Nanobody design against a Bacillota anti-sigma factor antagonist

The site on this anti-sigma factor antagonist posed a problem of mixed chemistry. Its helices presented a largely nonpolar patch of leucine, isoleucine and valine, interspersed with small residues and lysines. A binder had to cover the greasy surface while accommodating the polar groups around it.

Target sequence: MSFQIEKFIEDKKVRIVPVGDLDIVNSKGFKDEVLKLMDENQEILIDGEKLDYMDSTGLGVLISLYKKAKSTNSKLRLTKLKPNIYKLLDITGLNNVFEII

Starting nanobody (VHH): QVQLVESGGGSVQAGGSLRLSCAASGSISSFMAMGWFRQAPGKEREGVAALLVGVELPYYADSVKGRFTVSLDNAKNTVYLQMNSLKPEDTALYYCAAGSTFSINPLPPETYDYWGQGTQVTVSA

This is the structural model for those sequences.
């Protein structure tokens, strides 16, 4: 089934729930949507509870979001990453870059 | 359009050190990676060290780990390669490269879009 993004916004905080697979097909759309939300919010939480798969394209998106957060002095955190997603961050060394709660 | 210009090459005796610089003509913040490559006569170009831009995560070829350090100065749009404990086997033409494509292993050259002209490093026994 198709990729979806669930969003929960309160005050200047947003929890973003990607649903499905983050790959070359939907990574640009996901990036563009989250970048817009980051323009209007100070705290961004990406909730991986429904994120089933991510490839290198998806990792590239996460890096782009990190760079945006750093440039705007906003907070980007990841949570509820499934084992396969966490393993991808671990083998690339990115688990030491992102704030995972 | 980005131009990359390497400098700092030269001749040195084994055990010596050199610091290479790669100046970019535009902002490097839009790239995913910048890397250093080398090519000896009659051999294929190989990745030496690379950096994921923005997160400053370095990668090194096994042959240079512990001896070479890649770093970035965002204010100067410049990437450096500090080469210590140089060996004759390090003799090569060294290239700087930049790319917009993320790769889990950024050492292979295939994902890099922009290349410098290279700077010669010669290490005598």
């Amino acid at each position: 089934m198709s990729f979806q993004i669930e969003k929960f916004i309160e005050d200047k905080k947003v929890r973003i729930v990607p649903v499905g697979d983050l790959d070359i097909v939907n990574s640009k759309g996901f990036k563009d949507e989250v970048l817009k939300l980051m323009d209007e919010n100070q705290e961004i939480l990406i909730d991986g509870e429904k994120l089933d798969y991510m490839d290198s394209t998806g990792l590239g998106v996460l890096i782009s979001l990190y760079k945006k957060a750093k440039s705007t002095n906003s907070k980007l955190r990841l949570t509820k990453l499934k084992p396969n997603i966490y393993k991808l961050l671990d083998i690339t060394g990115l688990n030491n870059v992102f704030e995972i709660i | 359009q980005v131009q990359l210009v390497e400098s700092g090459g030269g001749s040195v005796q084994a055990g010596g050190s050199l610091r290479l610089s790669c100046a970019a003509s535009g902002s490097i913040s839009s790239f995913m990676a910048m890397g250093w490559f080398r090519q000896a006569p009659g051999k294929e170009r190989e990745g030496v060290a690379a950096l994921l831009v923005g997160v400053e995560l370095p990668y090194y070829a096994d042959s240079v780990k512990g001896r070479f350090t890649v770093s970035l100065d965002n204010a100067k749009n410049t990437v450096y390669l500090q080469m210590n404990s140089l060996k004759p086997e390090d003799t090569a033409l060294y290239y700087c490269a930049a790319g917009s494509t993320f790769s889990i292993n950024p050492l292979p050259p295939e994902t890099y879009d922009y290349w410098g002209q290279g700077t010669q490093v010669t290490v005598s026994a």

Numbering runs sequentially along each chain and follows no antibody scheme. All structures and outcomes here were predicted by computer, and none was measured in an assay.

At the start, CDR1 hydrogen-bonded through the backbone of S29 and F31 to target K67, while its M32 rested on target G60 and I63. In CDR2, V55 lay against target Y66 and V97, L57 covered target G93 and L94, and Y59 hydrogen-bonded to the backbone of target T92. In CDR3, F102 contacted target S56, L59, G60 and I63, and I104 contacted target S56, L59 and T92.

Each candidate was made from and compared with the template, meaning the best design so far. Mutations always refer to the nanobody.

Candidate 1. When M32E was introduced into CDR1, predicted binding declined. Methionine had covered target G60 and I63, and with glutamate the model could not place the nanobody reliably. A carboxylate probably paid too much to shed its water against this nonpolar surface. The template was unchanged.

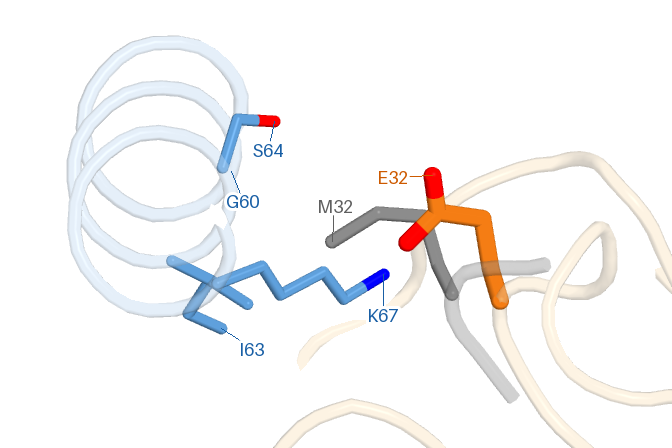
M32E near target G60, I63, S64 and K67, with the old side chain gray, the new one orange and target residues blue. Dashes in these pictures mark polar contacts in a single prediction; the discussion ignores those that don't recur across predictions.

Candidate 2. For I104S in CDR3, the model expected binding to fall. Isoleucine had reached target S56, L59 and T92, whereas the serine variant had no dependable binding mode. A small polar side chain likely left that surface uncovered, and I104 was retained.

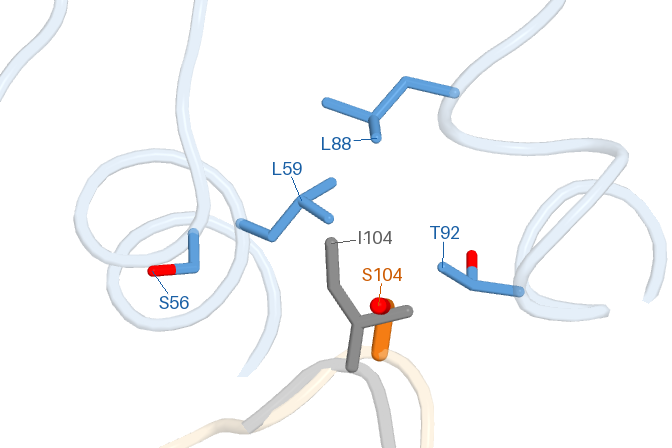
I104S with target S56, L59, L88 and T92.

Candidate 3. The S29E+V55T pair helped predicted binding. In CDR1, E29 kept the backbone hydrogen bond to target K67, and in CDR2, T55, similar in shape to valine, still lay against target Y66 and V97. A negative charge near the target lysine may have been favorable, but the unchanged contacts neither explained the gain nor singled out one mutation. Both entered the template.

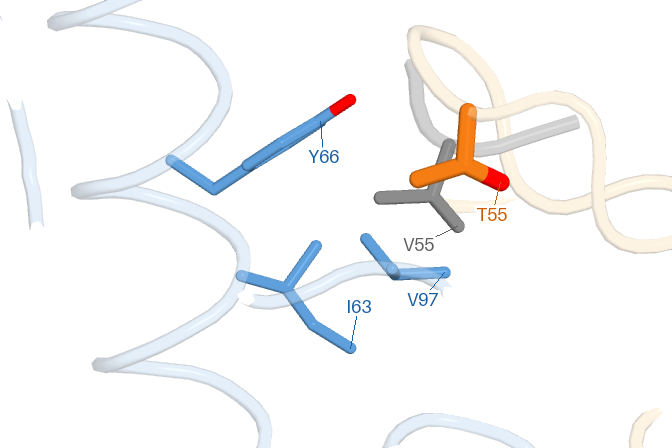
V55T with target I63, Y66 and V97.

Candidate 4. When F102N was introduced into CDR3, predicted binding declined sharply. The ring had spanned target S56, L59, G60 and I63, and with asparagine no trustworthy complex emerged. A short polar amide was presumably a poor cover for this hydrophobic stretch. The mutation was dropped.

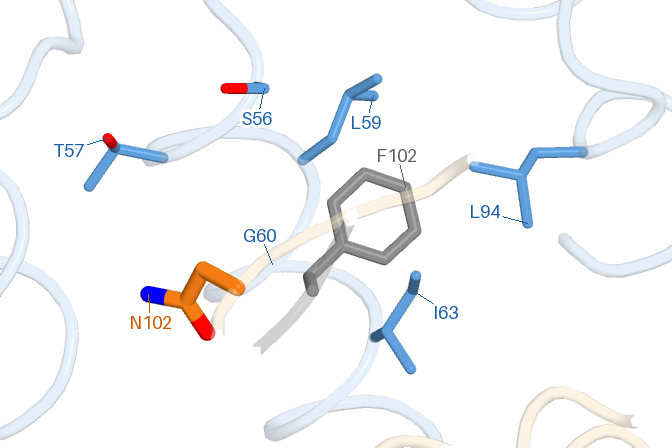
F102N laid onto the earlier design's pose, with target S56, T57, L59, G60, I63 and L94.

Candidate 5. For F102M, the model expected binding to rise. Methionine covered the same target residues as phenylalanine and added a hydrogen bond from its backbone to target S56. The nanobody's V53 gained a backbone hydrogen bond to target K67, and I104 traded target S56 for L88. The position apparently needed nonpolar bulk without needing a ring, and a flexible chain may have let the loop settle better. M102 was carried forward.

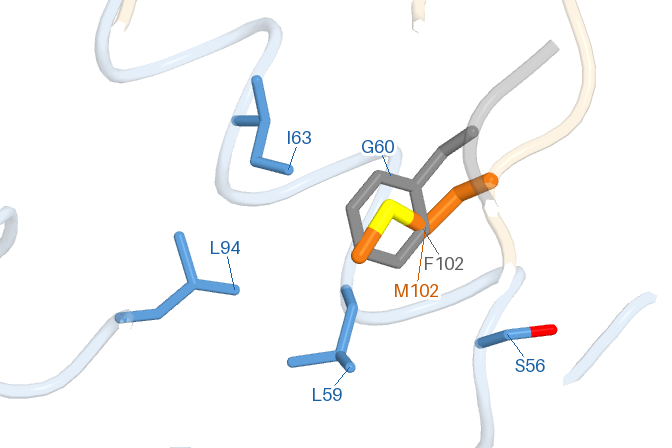
F102M with target S56, L59, G60, I63 and L94.

Candidate 6. The G54A mutation in CDR2 helped predicted binding. Glycine's backbone hydrogen bond to target K70 gave way to alanine packing against target K67. The backbone bonds from F31 and V53 to target K67, and from M102 to target S56, also disappeared. A snug methyl group or a less floppy loop may have outweighed these losses. A54 joined the template.

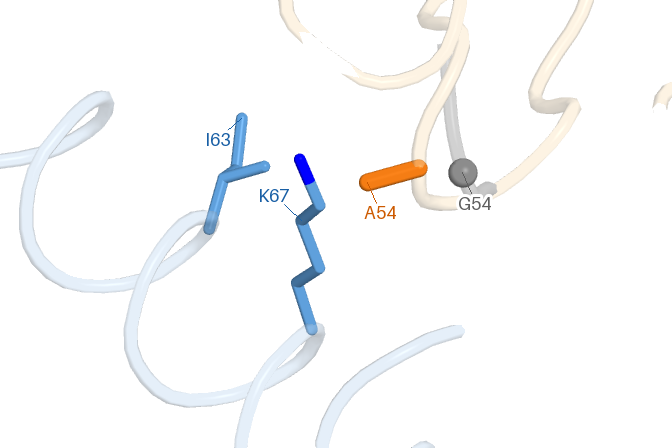
G54A with target I63 and K67.

Candidate 7. When M32H+T55M was introduced, predicted binding declined steeply. M32 had rested on target I63 and T55 on target Y66 and V97, but the variant could not be docked with any certainty. Histidine may have been too polar for its spot, or methionine too long for its own. The two effects could not be separated, and neither mutation was kept.

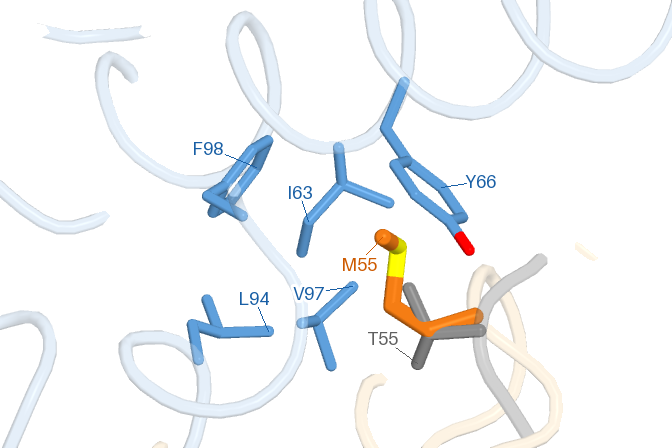
T55M with target I63, Y66, L94, V97 and F98.

Candidate 8. For L52F in CDR2, the model expected binding to fall. Leucine had only grazed target I63 and L94, and phenylalanine grazed I63 alone, although I104 picked up target I91. The larger ring bought no packing of its own and perhaps fitted the space poorly. L52 stayed.

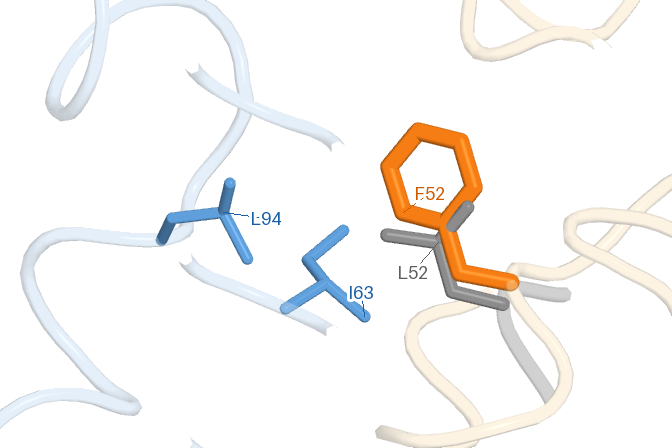
L52F with target I63 and L94.

Candidate 9. The S30R+L52Y+L57E combination hurt predicted binding badly and left no credible pose. S30 in CDR1 had been marginally in contact with target K67, and L52 with target I63 and L94, while L57 had covered target G93 and L94. Arginine near a lysine, another ring at 52 and a charge on nonpolar surface were all plausible liabilities. The template was unchanged.

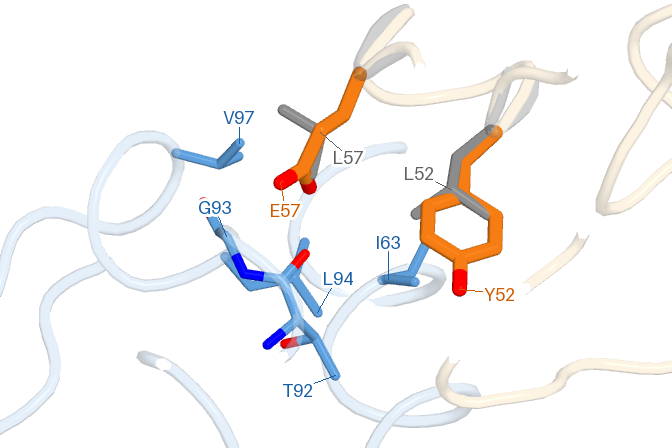
L57E and L52Y laid onto the earlier design's pose, with target I63, T92, G93, L94 and V97.

Candidate 10. When A54F was introduced, predicted binding declined. Where alanine had met only target K67, phenylalanine also reached target I63, Y66, L94 and V97. However, T55 left target Y66 and V97 for G93 and the T92 backbone, L57 lost target G93, and L52 moved onto target T92. The ring seemed to win its contacts by displacing its neighbors, so A54 was retained.

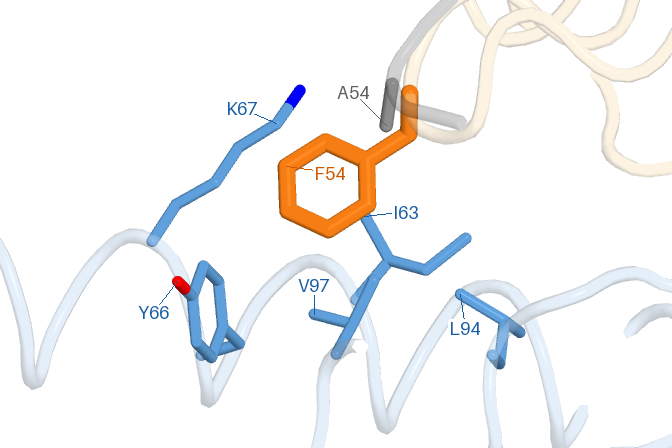
A54F with target I63, Y66, K67, L94 and V97, the old binder laid onto the new pose.

Candidate 11. For S30R+T55A+S103L, the model expected binding to fall. Like the serines they replaced, R30 only brushed target K67 and L103 in CDR3 only brushed target S56. A55 kept target V97 but lost Y66, while I104 gained target I91. Losing the tyrosine contact was a plausible cause, though it was not tested alone. All three mutations were discarded.

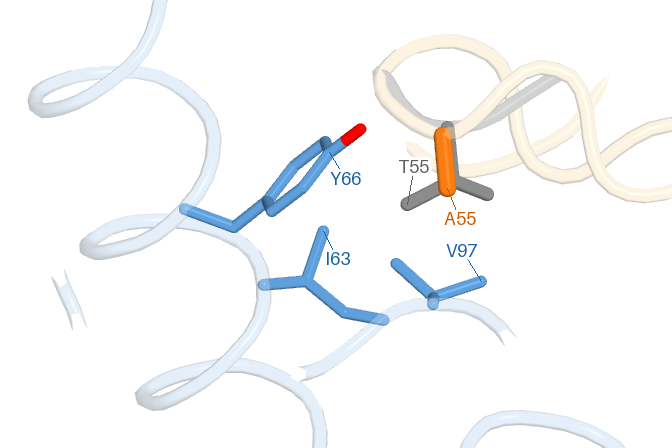
T55A with target I63, Y66 and V97.

Candidate 12. The L52W+L57G pair hurt predicted binding severely, and the model found no convincing arrangement. Glycine removed the side chain that had covered target G93 and L94, while tryptophan added bulk where leucine had skimmed target I63 and L94. Either could have been responsible, and both leucines stayed.

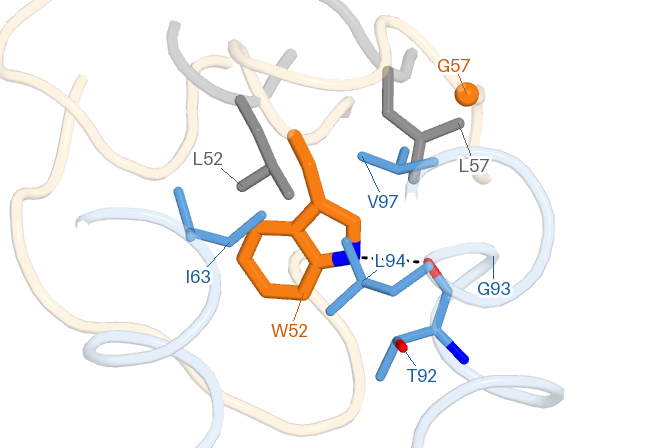
L57G and L52W with target I63, T92, G93, L94 and V97.

Candidate 13. When L57K was introduced, predicted binding declined. Lysine lay against target T92 instead of G93 and L94. Around it, A54 lost target K67, T55 traded target Y66 for L94, and Y59 lost its hydrogen bond to target T92. New contacts from F31 to target K67 and from L52 to target T92 did not compensate. The charge probably avoided leucine's nonpolar seat and shifted CDR2. L57 was retained.

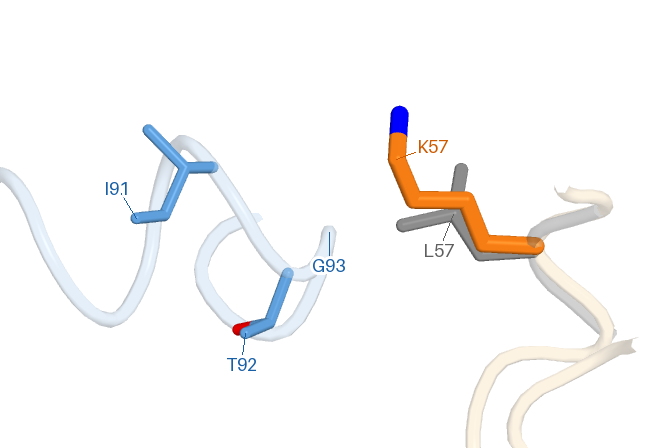
L57K with target I91, T92 and G93, the old binder laid onto the new pose.

Candidate 14. For S100K+T101D+N105D in CDR3, the model expected binding to rise. None of these positions touched the target consistently, before or after. Nearby, M102 regained its backbone hydrogen bond to target S56, and I104 added target S56 and I91. The charges may have acted indirectly by shaping the loop, though no single one could be credited. All three entered the template.

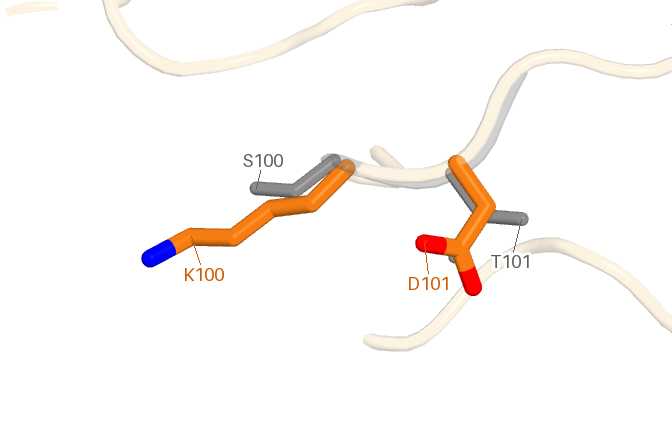
S100K and T101D, with no target residue close enough to be drawn.

Candidate 15. The L57V+I104V pair hurt predicted binding. V57 only skimmed target T92, G93, L94 and V97, where leucine had sat firmly on G93 and L94. V104 kept target T92 but lost S56, L88 and I91, and M32 came off target G60. Both valines were nonpolar but seemingly too short, and neither was kept.

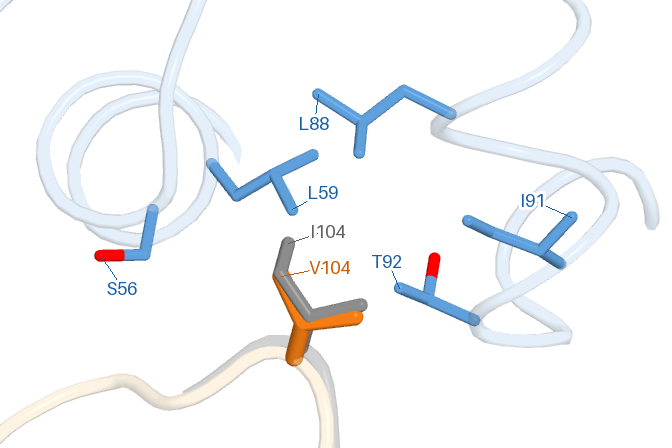
I104V with target S56, L59, L88, I91 and T92.

Candidate 16. When Y59F was introduced into CDR2, predicted binding declined sharply. Without the hydroxyl, the hydrogen bond to the backbone of target T92 vanished and the ring made only glancing contact. I104 also lost target S56. So large an effect from one oxygen suggested that this bond anchored the interface. Y59 stayed.

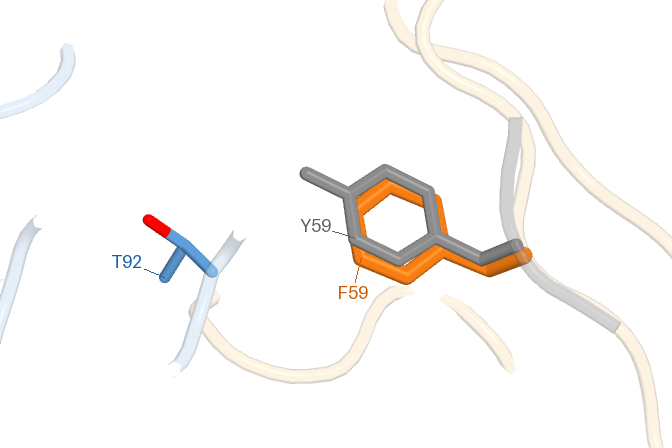
Y59F with target T92.

The best design overall was candidate 14, carrying S29E+G54A+V55T+S100K+T101D+F102M+N105D. Its predicted binding was far better than that of the start, and its modelled interface was moderately confident.

Final sequence: QVQLVESGGGSVQAGGSLRLSCAASGSIESFMAMGWFRQAPGKEREGVAALLVATELPYYADSVKGRFTVSLDNAKNTVYLQMNSLKPEDTALYYCAAGKDMSIDPLPPETYDYWGQGTQVTVSA

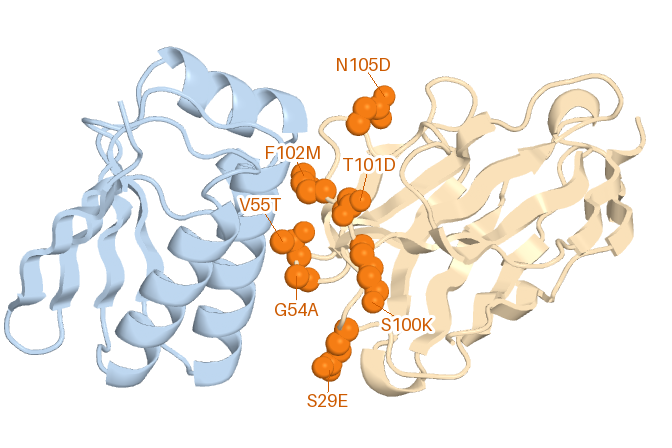
The whole final complex, with the target pale blue, the binder pale orange and side chains that differ from the start as orange spheres.

For this target, the predictions favored nonpolar side chains with enough reach at four nanobody positions: M32 on target G60 and I63, L57 on target G93 and L94, M102 across target S56, L59, G60 and I63, and I104 on target S56, L88, I91 and T92. They also favored a tyrosine at 59 to hydrogen-bond to the backbone of target T92, and compact residues at 54 and 55, with alanine against target K67 and threonine against target Y66 and V97. New charges were accepted, as parts of combinations, at 29, whose backbone bonded to target K67, and at CDR3 positions away from the target. The predictions argued against polar, charged or shortened side chains at the four nonpolar positions, aromatic rings at 52 or 54, and removal of the Y59 hydroxyl.